# Mutating a minibinder against a HEPN domain protein

Target, a HEPN domain protein from unclassified Candidatus Bathyarchaeota (possibly one domain of it): MMREKAFLMLKRAKRWLSPAEVELKKGHFDNVIYLCQMCVETAAKAVFTALGIDYPKEHDVSMVFRQLSQRDDLPLWFRKNVFTISATIKSLAEIRGDAAYGYERGLSPVYFKGKALDSIKAVASILNDCEKLLREIFK

Starting binder, 63 residues: SEEEEKEEKKKAVLRELFAKVNKDLGQDWTEEEIKEMAEELFELRKEKYKGMTIEEFKKYQGV

The predicted pose of the binder on its target:
């Protein structure tokens, strides 16, 4: 069932938030980025699954997510948040890629500290929004 | 193989980490979920972890 699969995906995404906070306290900022990226990607795909939307097998699904702003069957409060959520999806996919290339140029985990802090806050808000949406869709 | 044994030891360290997180932060994860999380994190960060000895890995994870 799309409902059951979507909620299971969201539950899976959400369980990484506490480990990400632990990694943040340890100063493992690159791990925080990877975990946050995994969280937001999985949460976005949970929403797509709930809506029966096919999505690319990529980390950056922000272009598909952005199109949700035009879905008049979705609540206005969610549609108003789509561009902010889409921007976070895109940014985390890019930062993850930057970490893969940045080691060649001497970028360290400390370089990612500010982004790690911001990412945890953004992802926590996105997970809450996605849960609220799924609960409204499947009333 | 020796490499597979090192990987299993690292996954065991991660299971120990997640069991501690489960307890300390009041999560409701089952043993199966803890095993899944350990395997998922290991595969996600495998290249980073591959270069660590078990002793280095325990220290890195704080276990």

The site is mostly helical. Binder helix 2 places E33, E36 and E40 against a basic patch formed by target K11, R12 and R15, and R45 and K48 against target D30. Binder F18, W29, M37, L41 and L44 cover a surface that includes target W16, P19 and Y34, while Y60 and Q61 in helix 3 reach target H28 and K26.

Every structure and binding outcome here is computed by a predictive model, not measured. Each candidate is made from the baseline, the best design so far, and compared with it. Residues belong to the binder unless marked as the target's.

## E40→D + Y60→T + Q61→D

E40→D + Y60→T + Q61→D is predicted to impair binding severely. In the baseline, E40 forms salt bridges with target R12 and R15, Y60 rests on target H28 and hydrogen-bonds to target N31, and Q61 makes a backbone hydrogen bond to target K26. All three replacements are shorter and may lose reach, but the candidate has no reliable pose to confirm this. It is discarded.

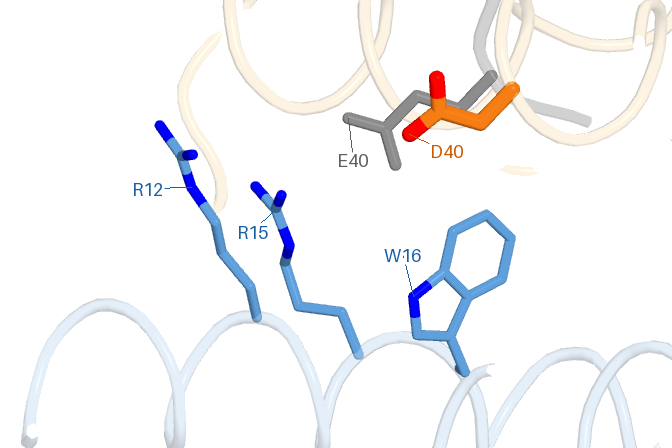
E40→D beside target R12, R15 and W16, with the old side chain gray, the new one orange and target residues blue. Only one of the repeated predictions is pictured each time, with dashes for its possible hydrogen bonds; only those that persist from model to model count as bonds in the text.

## L44→M + R45→Y + Y49→R

Consider L44→M + R45→Y + Y49→R, all in helix 2. Predicted affinity falls sharply, so the baseline stands. L44 and R45 lie against target Y34, R45 also bonds to target D30 and N31, and Y49 grazes target N31. Tyrosine cannot replace arginine's salt bridge, which may contribute, although the candidate cannot be placed with confidence.

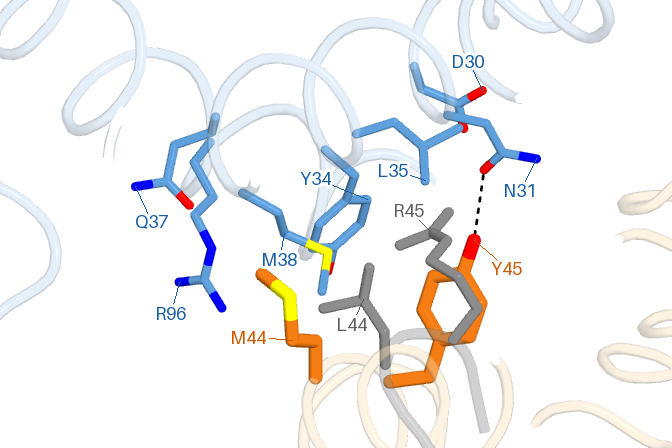
L44→M + R45→Y near target D30, N31 and Y34.

## L25→A + M37→Q + L44→I

For modelled binding, L25→A + M37→Q + L44→I is highly detrimental and is dropped. M37 normally lies across target R15 and W16, a surface that may suit polar glutamine less well. Alanine also shortens helix 1's L25, which only brushes target S18 and V22, and isoleucine changes the shape offered to target Y34. Without a dependable pose, the cause stays open.

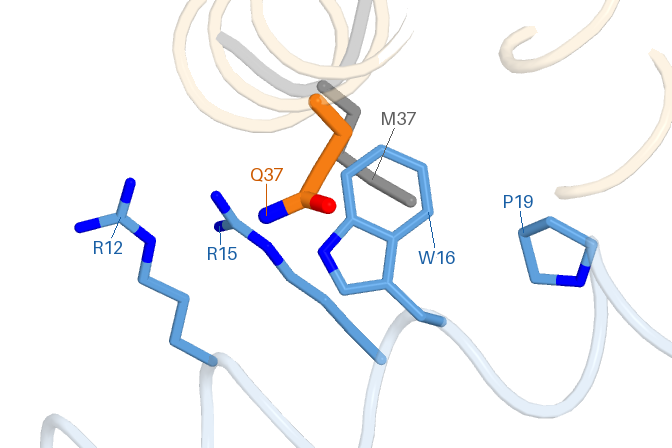
M37→Q near target R15, W16 and P19, with the candidate laid onto the baseline's pose.

## L44→F + K48→R + Y60→H

For L44→F + K48→R + Y60→H, the computed verdict is an improved binder, and all three mutations enter the baseline. Where leucine touches only target Y34, F44 also reaches target R96, A99 and A100, suggesting that a broad ring fills this surface better. R48 retains the salt bridge to target D30. H60 gives up the hydrogen bond to target N31 but stays against target H28, adding a backbone hydrogen bond there.

The binder also shifts: V21 meets target P19 and D28 pairs with target K11, while F18 leaves target W16 and Q27 leaves target S18. No single mutation can claim the gain.

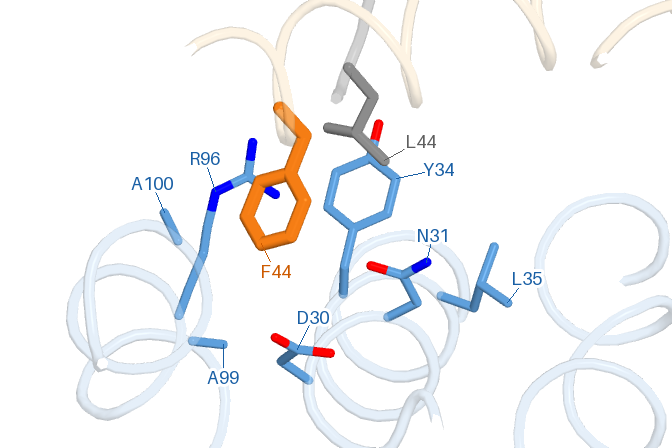
L44→F among target Y34, R96, A99 and A100.

## F18→L + L41→W + H60→Q

F18→L + L41→W + H60→Q probably makes no difference to modelled binding and is not kept. In helix 1, leucine preserves F18's contact with target P19. In helix 2, W41 trades target Y34 for target W16, E23, N31 and L35, while Q60 in helix 3 nearly loses target H28. Gains and losses may cancel.

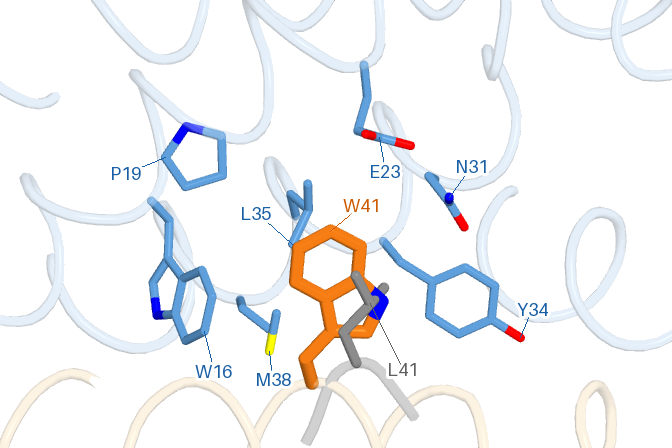
L41→W among target W16, E23, N31, Y34 and L35.

## E40→F

Consider E40→F. Predicted affinity drops far below the baseline's, and the mutation is rejected. E40 now rests against target W16 and makes a backbone hydrogen bond to target Y34. With helix 2 this close to the target, a rigid ring may not fit, though no trustworthy pose is available to show a clash.

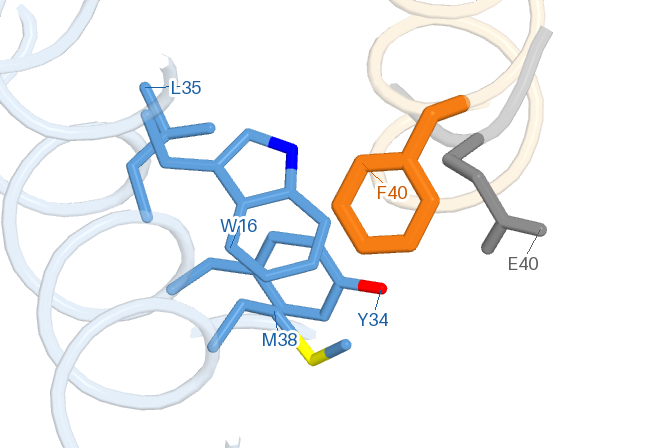
E40→F beside target W16, Y34, L35 and M38.

## V21→T + D28→W + R45→F

As far as predicted binding goes, V21→T + D28→W + R45→F is strongly detrimental, leaving the baseline unchanged. Threonine adds polarity where V21 meets target P19. The aromatic residues remove the charges that pair loop residue D28 with target K11 and R45 with target D30. Any of these could matter, and the candidate's placement is uncertain.

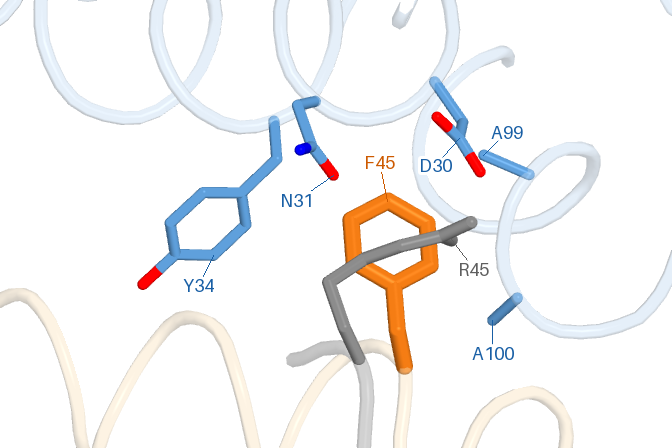
R45→F near target D30, N31 and A99.

## E40→G

For E40→G, the predicted verdict is a greatly improved binder, which becomes the baseline. Glycine gives up the packing against target W16 but keeps the backbone hydrogen bond to target Y34. E36 now reaches target W16, and L41 meets target N31.

This lone mutation earns the credit. Glycine usually destabilizes a helix, yet here removing the side chain plausibly lets helix 2 settle against the target's aromatic residues. That reading also fits phenylalanine's poor result.

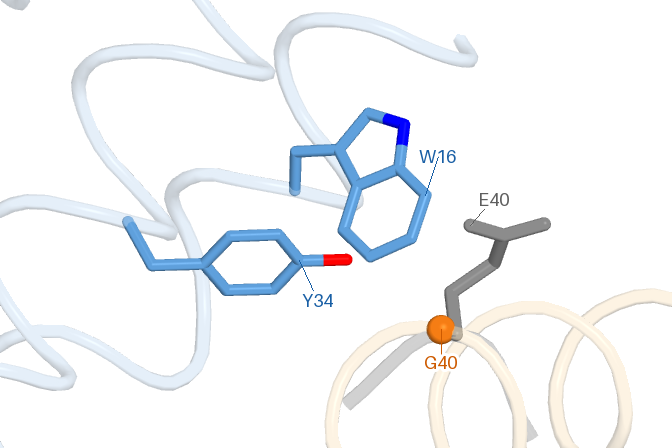
E40→G beside target W16 and Y34.

## F18→K + E33→A + E36→D

F18→K + E33→A + E36→D is expected to weaken binding greatly and is set aside. In the baseline, F18 covers target P19, E33 pairs with target R15, and E36 pairs with target R12 and R15. Putting a charge at a nonpolar contact while removing one acid and shortening another could undermine both patches. No convincing pose emerges.

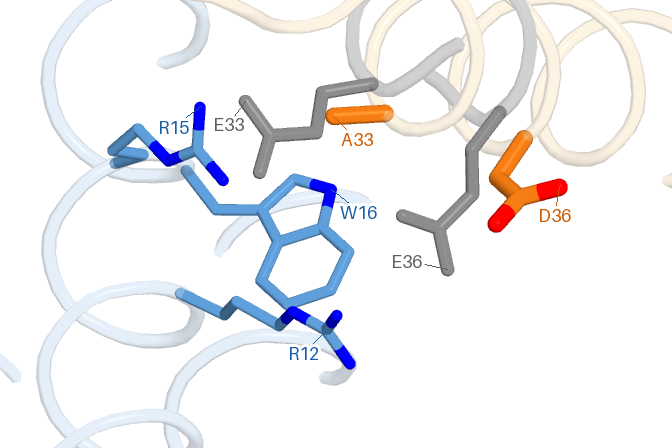
E33→A + E36→D near target R12, R15 and W16.

## E36→P + E47→F + R48→I

Consider E36→P + E47→F + R48→I in helix 2. Computed affinity is essentially unchanged, and the baseline stays. Proline forfeits the salt bridges to target R12 and R15. However, F47 replaces an acid lying near target E104 with a ring against target Y101 and G102, and position 48 moves from target Y103 to target E104 as the pose shifts. Reduced repulsion and new packing may offset the lost charge pairs.

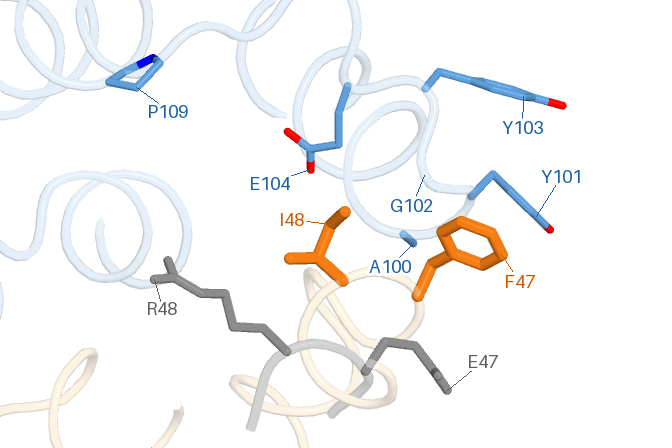
E47→F + R48→I near target Y101, G102, Y103 and E104.

## Q27→E

For predicted binding, Q27→E is detrimental and is not adopted. Neither glutamine nor glutamate makes a lasting target contact from this loop position, so the contacts do not explain the loss.

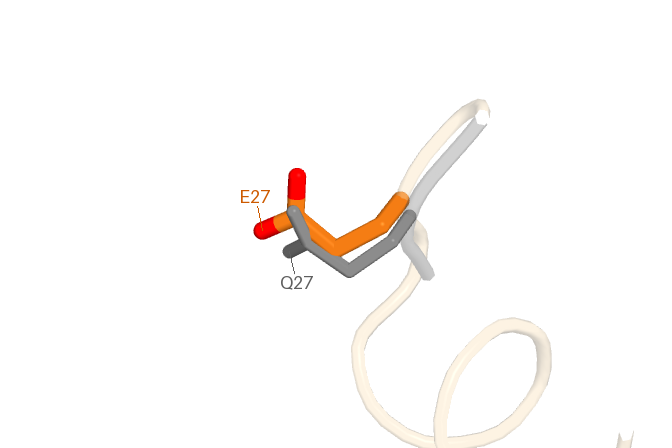
Q27→E, with no target residue close enough to draw.

## G40→E + R45→A + R48→K

For G40→E + R45→A + R48→K, the modelled verdict is a badly impaired binder, and it is discarded. E40 returns to target W16, and A45 loses arginine's bonds to target D30 and N31. K48 stays against target Y103 and picks up a salt bridge to target D30. Reversing the glycine mutation probably contributes, given its effect alone.

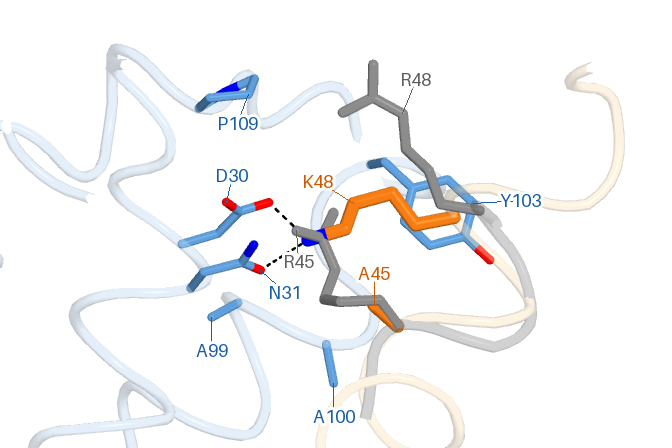
R45→A + R48→K near target D30, N31 and Y103.

## L25→Y + R45→V + Q61→F

L25→Y + R45→V + Q61→F is predicted to improve binding, and all three are carried forward. Y25 extends leucine's contact with target S18 to target V22. F61 keeps the backbone hydrogen bond to target K26 and adds packing against target E23.

V45 surrenders the bonds to target D30 and N31, but R48 now makes them and also hydrogen-bonds to the backbone of target A99. This polar patch apparently can be served from either position, although the three mutations' contributions cannot be separated.

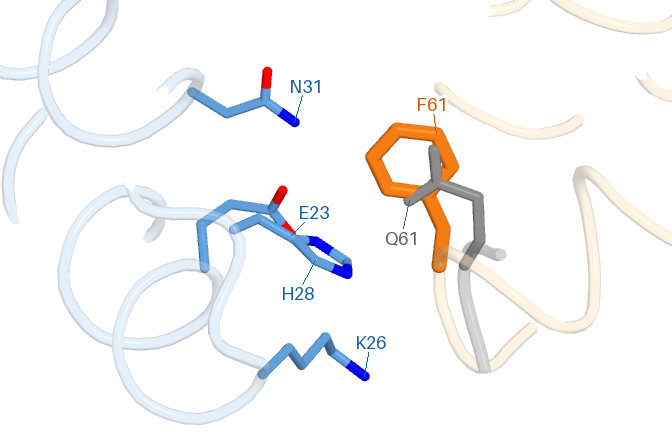
Q61→F beside target E23, K26 and H28.

## Y25→K + F44→P + R48→K

Consider Y25→K + F44→P + R48→K. Expected affinity is much lower, so the baseline holds. K25 exchanges packing against target S18 and V22 for a salt bridge to target E21. P44 loses target A99 and, lacking a backbone NH, may distort helix 2. K48 preserves arginine's polar bonds, which points tentatively to the other two mutations.

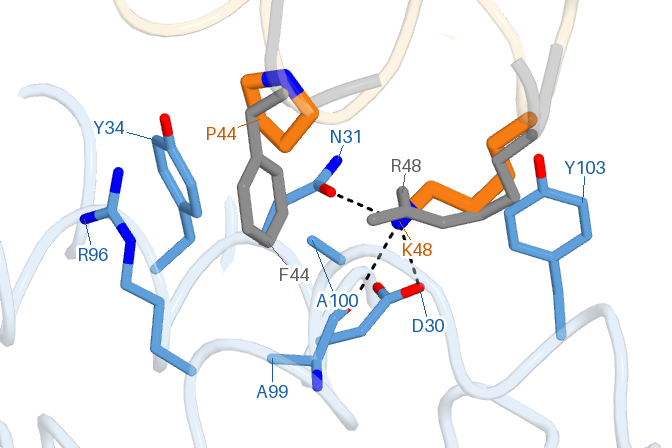
F44→P + R48→K among target D30, Y34, A99, A100 and Y103.

## L17→M

As far as computed binding goes, L17→M is neutral and is not retained. Leucine in helix 1 only skims target V22 and E23, and methionine only skims target K26. The position seems too peripheral for this conservative swap to matter.

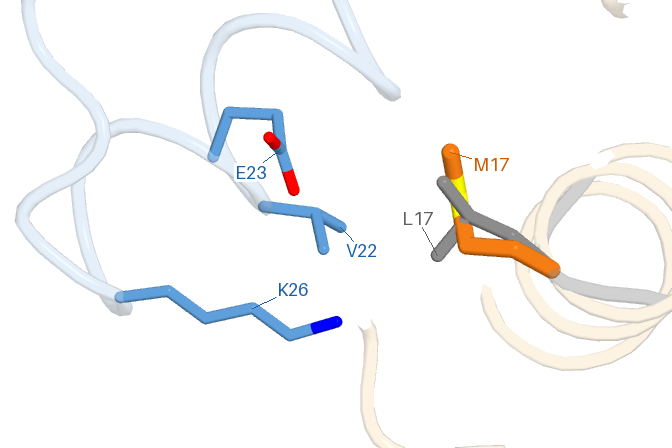
L17→M near target V22, E23 and K26.

## L41→Y + R48→V + G62→E

For L41→Y + R48→V + G62→E, the predicted verdict is an impaired binder, and the baseline remains. Y41 keeps target Y34 and adds hydrogen bonds to target E23 and N31, while E62 in the terminal loop leans on target K26. V48 still touches target Y103 but loses the bonds to target D30, N31 and A99. With no arginine at position 45 to compensate, that loss may outweigh the additions.

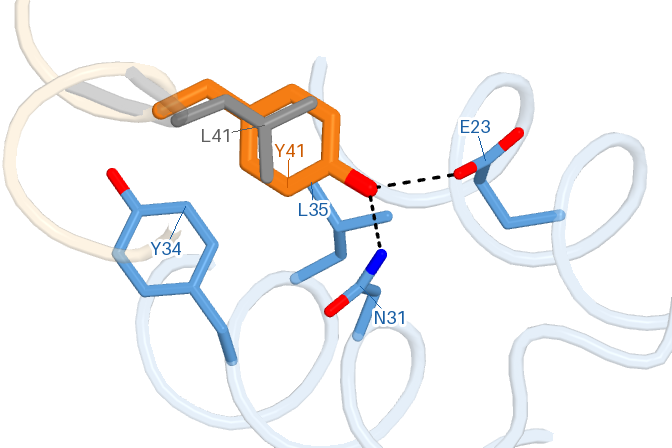
L41→Y among target E23, N31, Y34 and L35.

## Y25→K + L41→M + R48→Y

Y25→K + L41→M + R48→Y is expected to impair binding heavily and is rejected. Binder K25 pairs with target E21 but approaches the like charge of target K25. M41 moves from target Y34 to target L35, and Y48 abandons arginine's polar network for target A100 and Y101. The pose shifts and G40 loses its bond to target Y34, so the damage may extend across the interface.

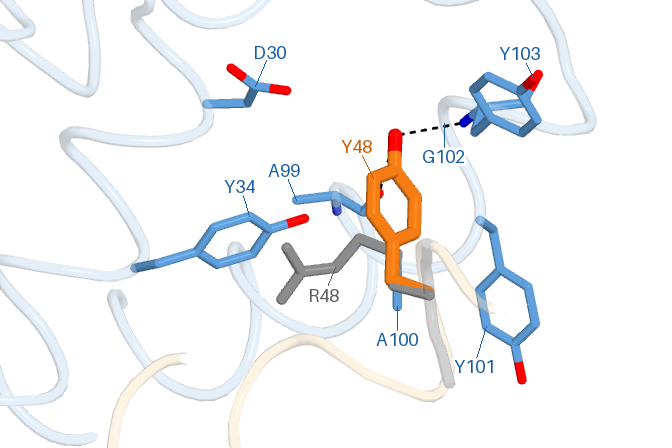
R48→Y near target D30, A100, Y101 and Y103, with the baseline binder laid onto the new pose.

## E36→Y

Consider E36→Y. Predicted affinity is neither clearly raised nor lowered, so glutamate stays. Tyrosine trades the salt bridges to target R12 and R15 for packing against target W16, and E33 gains packing against target R15. Aromatic contact appears to compensate for charge pairing here.

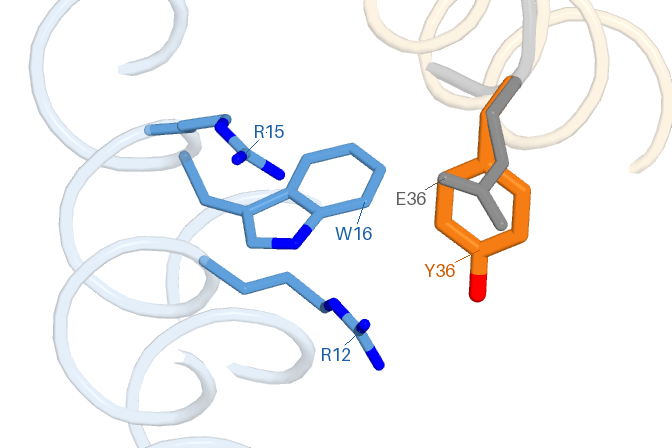
E36→Y beside target R12, R15 and W16.

## Y25→K + L41→M + F44→P

For modelled binding, Y25→K + L41→M + F44→P is very detrimental and is dropped. K25 again pairs with target E21 but loses target V22, while V21 loses target P19 and V22. M41 leaves target Y34 for target E23, N31 and L35, and P44 keeps only target Y34. Poorer nonpolar packing on both helices is a plausible cause.

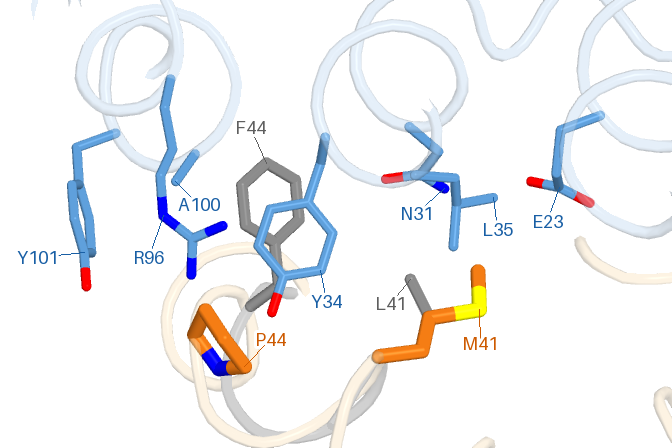
L41→M + F44→P near target E23, N31, Y34, L35 and A100.

## The final design and what the target wants

The best design carries L25→Y + E40→G + L44→F + R45→V + K48→R + Y60→H + Q61→F. It is predicted to bind far better than the starting binder, with a confidently modelled interface.

Final sequence: SEEEEKEEKKKAVLRELFAKVNKDYGQDWTEEEIKEMAEGLFEFVKERYKGMTIEEFKKHFGV

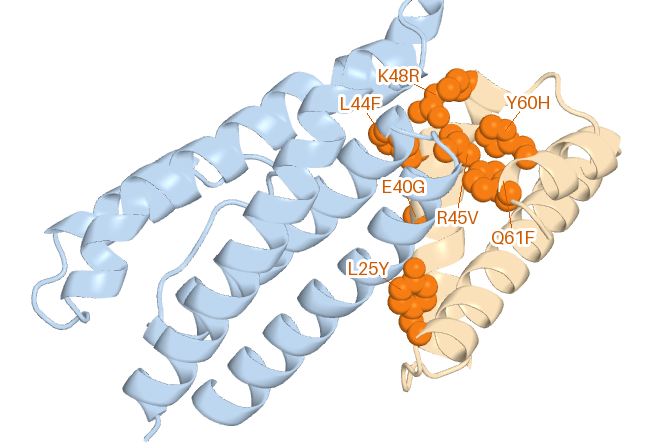
The final complex, with the target pale blue, the binder pale orange and side chains that differ from the start as orange spheres.

The predictions favor a binder whose helix 2 lies close against target Y34. The clearest preference is glycine at position 40, which on its own far outperforms glutamate, itself far ahead of phenylalanine. Evidence from combined mutations supports an aromatic residue at 44, spanning target Y34, A99 and A100, and an arginine serving target D30 and N31, here from position 48.

Around this core, the favored design uses nonpolar or aromatic side chains. F18, V21 and Y25 cover target S18, P19 and V22, W29 and M37 lie along target R15, and L41 rests on target Y34. In helix 3, H60 holds target H28 and F61 meets target E23 and K26. The acids D28, E33 and E36 face the target's basic patch, although position 36 also accepts tyrosine.

The predictions disfavor bulk at 40 and glutamate at 27. Less certainly, because these changes appear only in combinations, they also disfavor proline at 44, lysine at 25, and leaving both 45 and 48 without arginine.